Interviewer: What chemical problem does this site on the YolD-like protein from Dialister pose?

Designer: It sets oily side chains beside arginines and lysine, so our 84-residue minibinder must cover a greasy surface while accommodating positive charge. All structures and binding effects here are computed, and none is an experimental finding.

Interviewer: The target sequence is MPDRKRTAQFMPFNGLRGYAEQVTAAQIRRAARREITEDRARALNDALLELEKGDTVAITYFTGNDYACTHTTIVEVDPVYRRLRTEDGIIRFKDLWDVVCE

The starting binder is HITLTLLEPEVYEGDGYRLELELLETEEDGVKDEFVMAFLFPDGSEDVIIEITDNGITFTHIITRADYDSLKNAREVMDFLYNQ

The predicted pose of the binder on its target:
């Protein structure tokens, strides 16, 4: 076993500005995602099948940290790459919680 | 950039059909994502029925057997379906 570089391994925590925040953010992303039940998935499926280009919708989705709701216009429903393209950006189907036509 | 990898195929033979399930993984910017692509091959049919399922969200596609036979892998199938 090669020796460990013990003299080089000790770092003051004050040099870690922002590190704890990055770790916390990553943990929040991993812990904060809701599990999709069969009933929720079916409701999403039904909603996605009814969407058309130009529809105004309220979308509840996982942002990476938490859930947000956006009101936007549908550009494309991509069932192959599983993406919802809106005027405000792309949301993966996997990140959807709810889609409601307005 | 999206990378597509086949994780596990399963094949089922039934009376009058063959069913193939492929568990697939995409990776984009270090983010991995899994989904299922199912292929139904009814005996004597000129069609292949394809279901793409991700977290219970399912869409069904139909292509001809001839078109399916011209496609070499799951990525080519997805590109074909997207441009259809």
């Amino acid at each position: 076993m090669p020796d460990r570089k013990r003299t080089a391994q000790f770092m003051p925590f004050n040099g870690l500005r922002g590190y704890a925040e990055q770790v916390t953010a990553a943990q929040i992303r991993r812990a904060a995602r809701r599990e999709i039940t069969e009933d929720r998935a079916r409701a999403l499926n039904d909603a996605l099948l009814e969407l058309e280009k130009g529809d105004t919708v309220a979308i509840t989705y996982f942002t990476g940290n938490d859930y947000a709701c956006t009101h936007t216009t549908i550009v494309e429903v991509d069932p192959v790459y599983r993406r919802l393209r809106t005027e405000d950006g792309i949301i993966r189907f996997k990140d959807l919680w709810d889609v409601v036509c307005e | 950039h999206i990378t597509l990898t086949l994780l596990e195929p399963e094949v089922y033979e039934g009376d009058g059909y063959r069913l193939e399930l492929e568990l697939l993984e995409t990776e984009e910017d270090g983010v991995k994502d899994e989904f299922v692509m199912a292929f139904l091959f009814p005996d004597g049919s000129e069609d292949v029925i394809i279901e793409i399922t991700d977290n219970g969200i399912t869409f069904t596609h139909i292509i001809t057997r001839a078109d399916y036979d011209s496609l070499k892998n799951a990525r080519e199938v997805m590109d074909f379906l997207y441009n259809q």

How do they meet?

Designer: Binder I57 and F59 cover the target's L44, L48, L49 and F93, while binder D33 and D54 pair with its R82 and K94. The binder's second helix rests on target V80 and Y81. Every swap is on the binder, and each variant is compared with the baseline, the best design so far.

Interviewer: Should T26E+E28R+F59I be avoided?

Designer: Yes, predicted binding drops, and no reliable pose emerges. Binder E28 had a salt bridge to target R83, F59 filled the oily patch, and T26 grazed target R82. Charge reversal or lost bulk could be responsible, but their effects can't be separated.

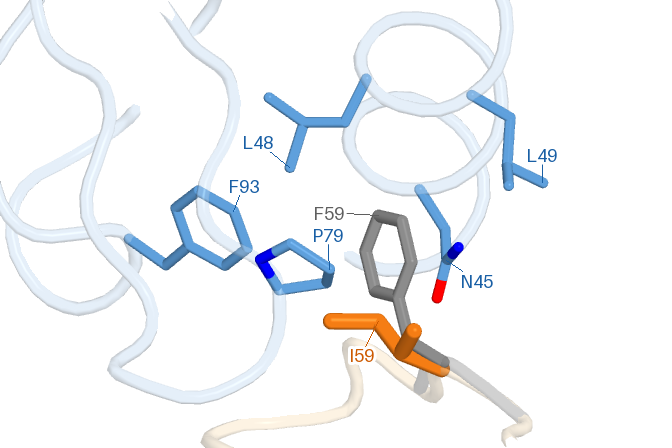
F59I near target L48, L49, P79 and F93, with the old side chain gray, the new one orange and target residues blue. Throughout, dashed lines are the polar contacts of just the one model drawn; the text counts only contacts that most of the models share.

Interviewer: What's V31I likely to do to binding?

Designer: Likely little, though its pose is uncertain. Valine only brushes target R92, and a larger hydrocarbon offers that charge no partner. The baseline stays.

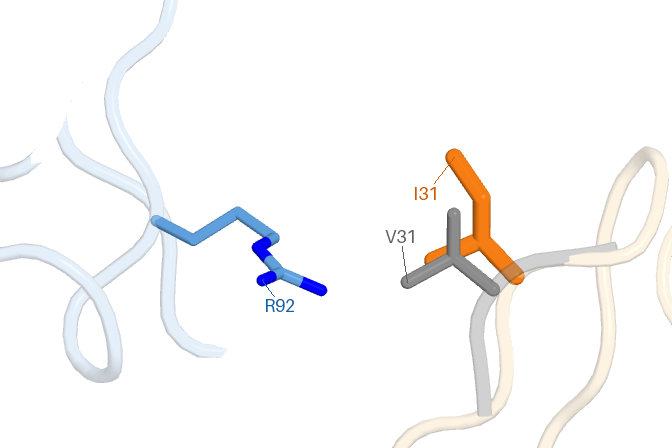
V31I beside target R92.

Interviewer: How does T58N affect binding strength?

Designer: Predicted strength is about the same, so threonine stays. Both residues make a backbone hydrogen bond with target N45, which may explain the tolerance.

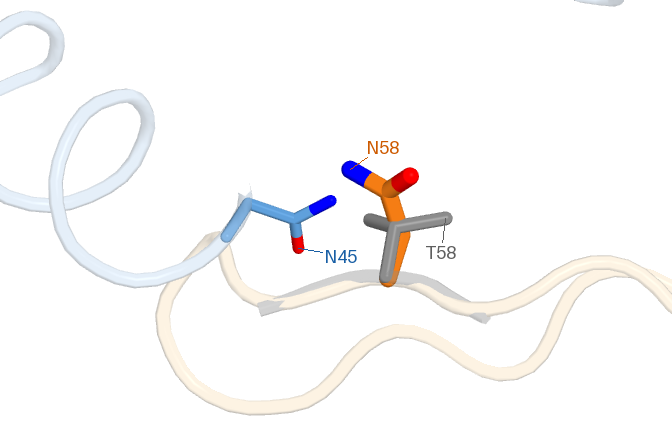
T58N beside target N45.

Interviewer: Which way does E27D shift affinity?

Designer: Sharply upward in the prediction, making this the baseline. The side chain shortens and keeps its charge, and the pose moves. Neither residue holds a steady target contact, so direct contacts don't explain the gain.

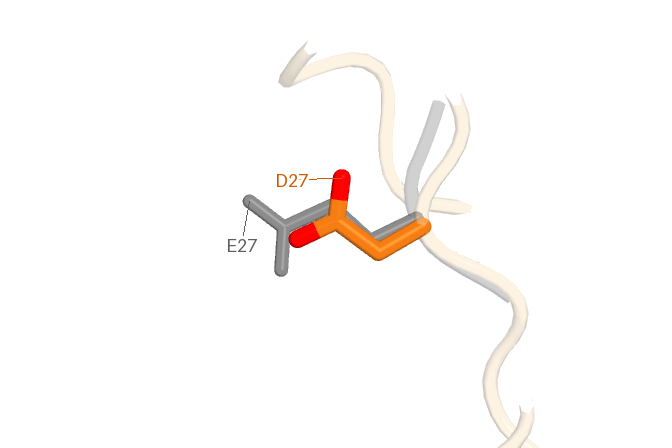
E27D, with no target residue close enough to draw.

Interviewer: Should we avoid E10D+L23Y+E34K?

Designer: Yes, modelled binding falls steeply, with no dependable pose. Of these positions, only E34 had a steady contact, a backbone hydrogen bond with target K94. Lysine there might be repelled, but it isn't tested alone.

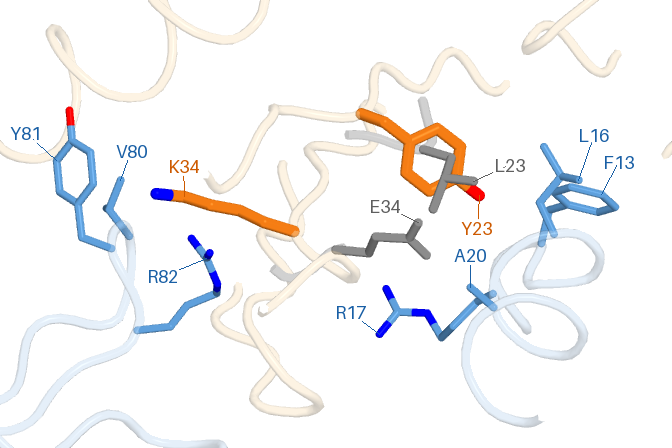
E34K and L23Y, with target F13, R17, Y81 and R82.

Interviewer: What would E10D+E28K+L81N do?

Designer: Likely weaken binding greatly, and the pose is unresolved. Binder E10 and E28 have no steady partner in this baseline, but L81 lies against target V80. Polar asparagine may suit that oily contact poorly, though the other swaps could contribute.

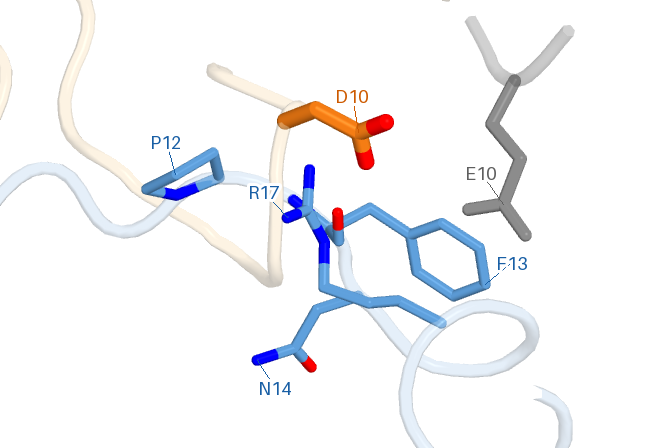
E10D near target P12, F13, N14 and R17.

Interviewer: What is the impact of K32E?

Designer: Predicted strength decreases a lot, with no trustworthy pose. Binder K32 has no lasting target contact here, so no broken interaction accounts for it.

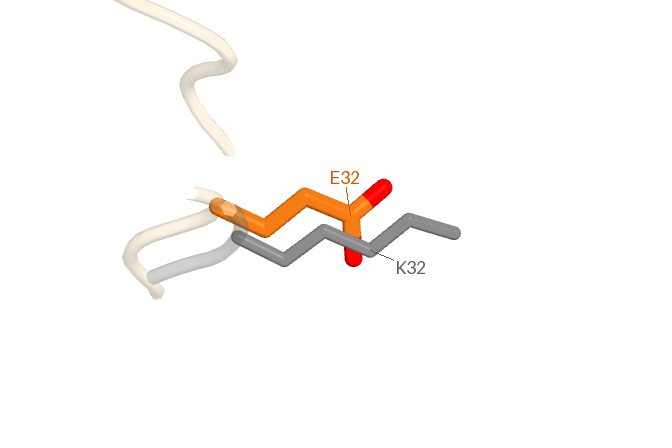
K32E, with no target residue within drawing range.

Interviewer: In which direction does V31D+H61F move affinity?

Designer: Affinity likely rises, and both swaps join the baseline. Binder F61 covers target P79 and V80, where histidine reached only P79, plausibly because a nonpolar ring suits that loop. D31 loses valine's faint touch on target R92.

The pose also shifts. Binder N55 now lies against target F93 and hydrogen-bonds to the backbone of F93 and L96. Binder I2 leaves target Y81, and binder E34 loses its bond with target K94. Neither swap can take sole credit.

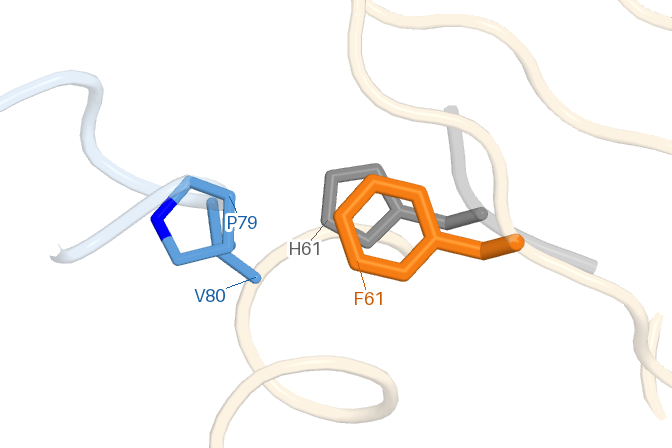
H61F beside target P79 and V80.

Interviewer: Is L19F+D79Y one to avoid?

Designer: Yes, computed binding is far weaker, and the pose is uncertain. Binder L19 rested on target Y19, and binder D79 hydrogen-bonded to target Y81. Either new ring might crowd its partner.

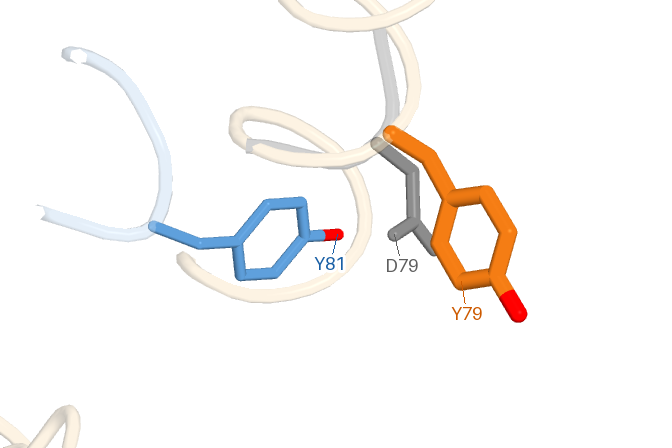
D79Y beside target Y81.

Interviewer: What's K32E likely to do on this baseline?

Designer: Likely diminish binding severely. Lysine grazed target K94, whereas glutamate makes a backbone hydrogen bond with target R30 in a shifted pose. Binder N55 stops packing against target I36 and F93, which may outweigh the new bond.

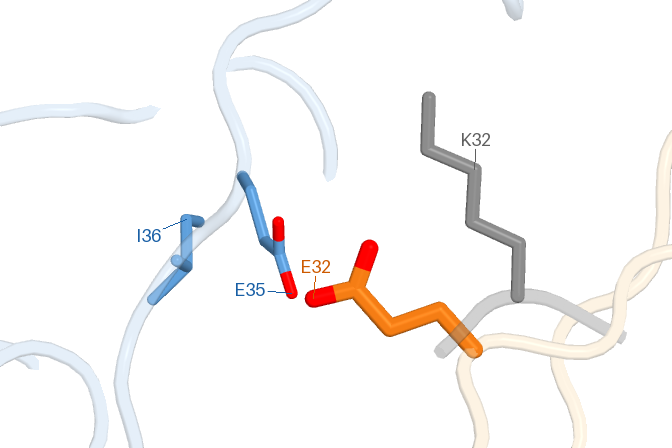
K32E near target E35 and I36.

Interviewer: How does D69E affect binding strength?

Designer: It falls sharply in the prediction, leaving no reliable pose. Binder D69, in the first helix, has no steady target partner, so the contacts offer no explanation.

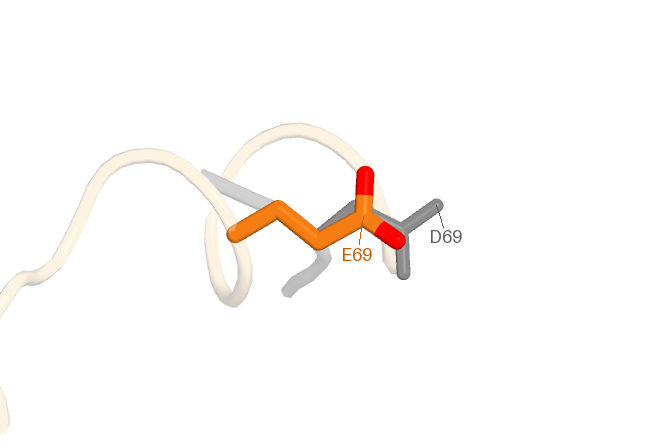
D69E, with no target residue near enough to show.

Interviewer: Which way does K72S take affinity?

Designer: Likely far downward, without a settled pose. This binder loop residue also lacks a steady target contact, so any effect is presumably indirect.

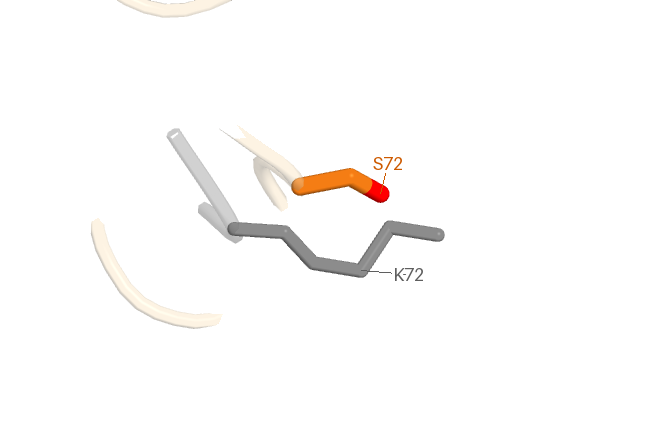
K72S, with no target residue in drawing range.

Interviewer: Should F35Y be avoided?

Designer: Yes, predicted binding drops heavily. Binder F35 lies against target R82, and an aromatic face suits arginine's flat, charged end. Tyrosine's added hydroxyl may not fit, though there is no dependable pose to check.

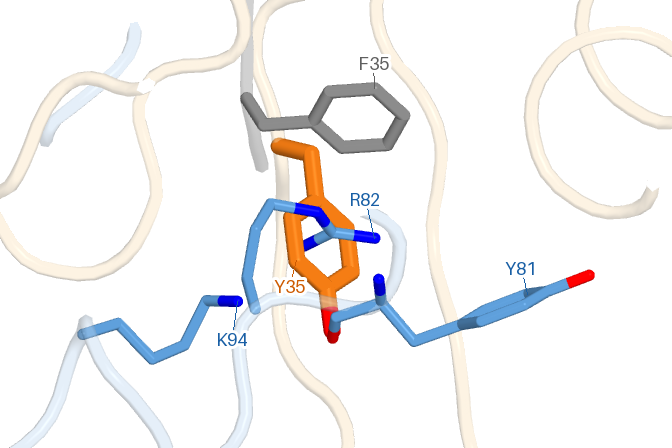
F35Y near target Y81, R82 and K94.

Interviewer: What would D29K+E34K do to binding?

Designer: Likely reduce it greatly, with the pose unresolved. Binder D29 had no steady partner, and E34 only brushed target K94. Turning both acids into lysines near a positive surface could cause repulsion.

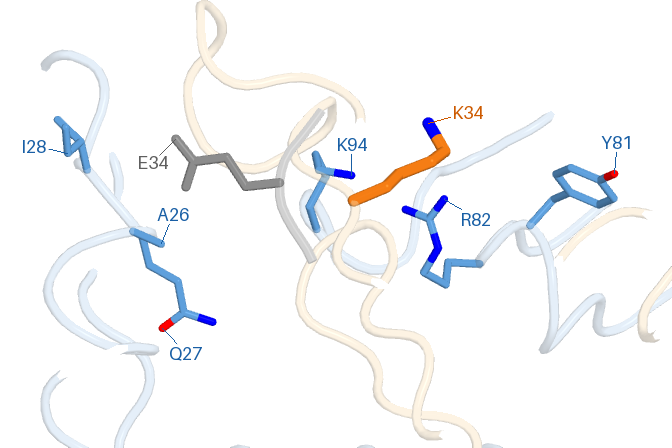
E34K near target Q27, I28, R82 and K94.

Interviewer: What impact does E51I+L81M have?

Designer: Modelled strength decreases steeply, and no clear pose forms. Binder E51 grazed target P12 and F13, while L81 sat on target V80. Both variants that replace L81 fare badly, but neither isolates it.

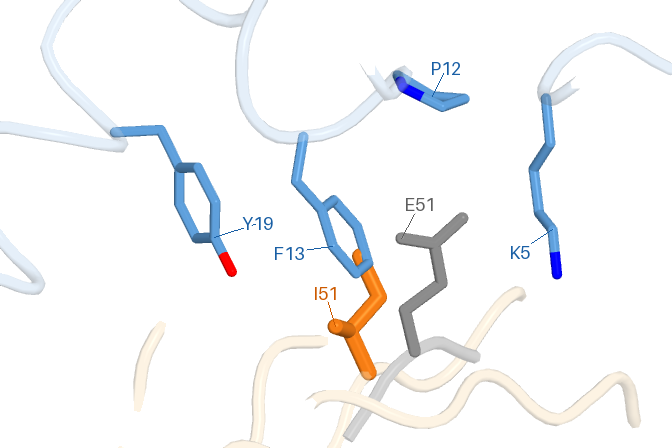
E51I near target K5, P12, F13 and Y19.

Interviewer: Where does I57M send affinity?

Designer: Far lower in the prediction, with an uncertain pose. Binder I57 nestles against target L44, L48 and F93. Methionine is oily too, so shape may matter: branched isoleucine favors a strand and is less flexible.

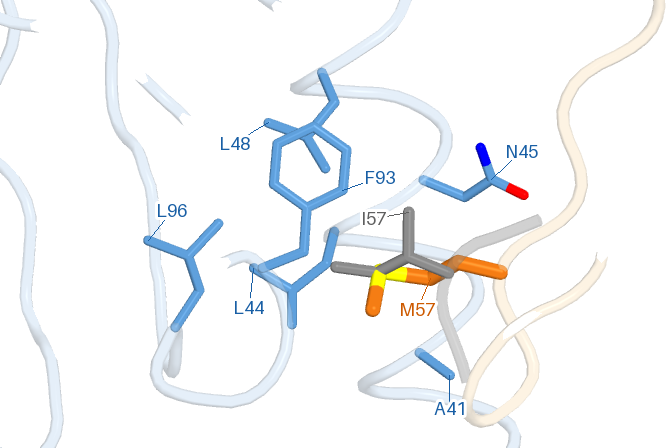
I57M among target L44, N45, L48 and F93.

Interviewer: Should we steer clear of L23Q+F35L?

Designer: Yes, expected binding is much weaker, with no firm pose. Binder L23 had no steady target contact, while F35L removes the ring against target R82. Alongside F35Y, this suggests a preference for phenylalanine, although L23Q could also matter.

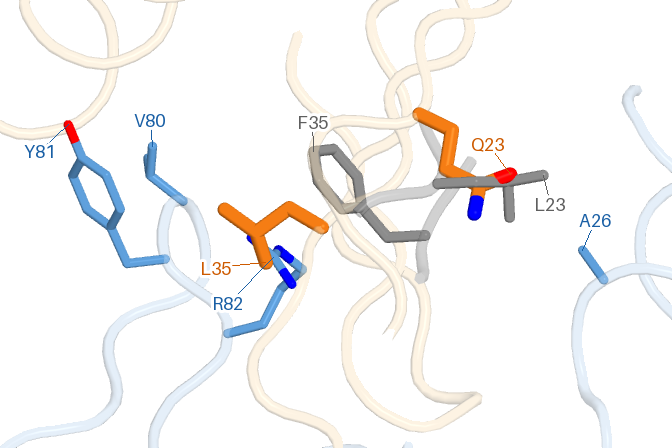
L23Q and F35L, with target A26, V80, Y81 and R82.

Interviewer: What's A38S likely to do?

Designer: Likely cut binding sharply, and the pose is unreliable. Binder A38 has no steady target contact. A hydroxyl might disturb the binder's own packing, but the contacts don't say.

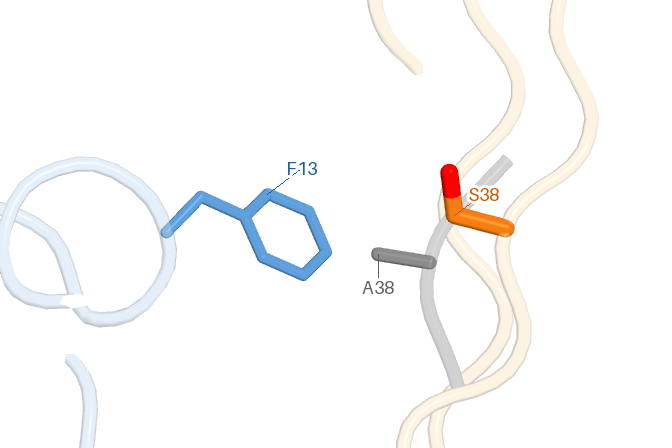
A38S near target F13.

Interviewer: How does K32E+E34P+I62T affect binding strength?

Designer: Predicted strength increases, and all three swaps are kept. Binder E32 now makes a backbone hydrogen bond with target K94, which lysine only grazed. P34 gives up a faint touch on that residue, and position 62 has no steady contact before or after.

In the shifted pose, binder E25 gains a salt bridge with target R82, binder D31 gains one with target K94, and binder D54 settles against target F93. K32E alone was strongly unfavorable, so context matters. Proline might reshape the strand, but its role isn't isolated.

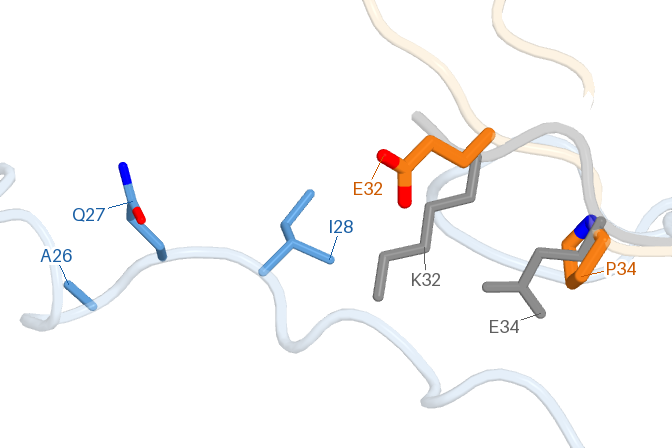
K32E and E34P near target A26, Q27 and I28.

Interviewer: Which design comes out best overall?

Designer: That one, carrying E27D+V31D+K32E+E34P+H61F+I62T. It is predicted to bind far better than the start, with a confidently modelled interface.

Its sequence is HITLTLLEPEVYEGDGYRLELELLETDEDGDEDPFVMAFLFPDGSEDVIIEITDNGITFTFTITRADYDSLKNAREVMDFLYNQ

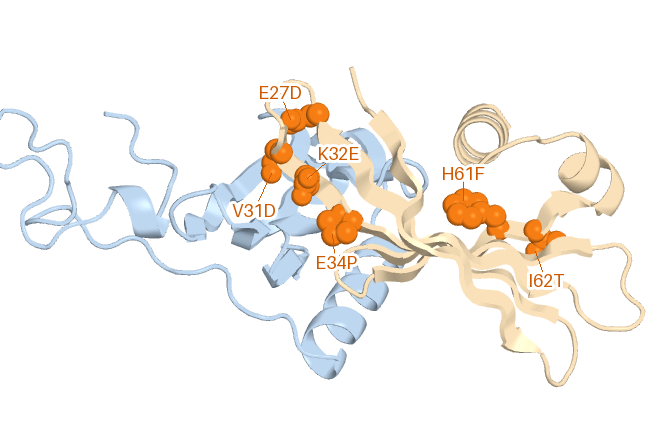
The final complex, with the target pale blue, the binder pale orange and changed side chains as orange spheres.

Interviewer: So what does this target want from a binder?

Designer: The predictions favor a nonpolar core bordered by acids. Binder I57 and F59 supply a branched chain and a ring for the patch around target L48 and F93. Binder F61, M78, L81 and Y82 cover the target's P79 to Y81 loop with oily and aromatic side chains.

On the charged side, binder E25, D33 and D54 pair with target R82, which binder F35 and I52 also lie against. Binder D31 pairs with target R92 and K94. Hydrogen bonds join binder E32 to target K94, binder N55 to the target's backbone, binder T58 to target N45, and binder D79 to target Y81.

The predictions disfavor methionine at binder position 57, tyrosine at 35, K32E on its own, and the combinations that put lysine at 34. They also warn against treating residues without target contacts as free to change, since even mild swaps at binder positions 38 and 69 are computed to cost a great deal.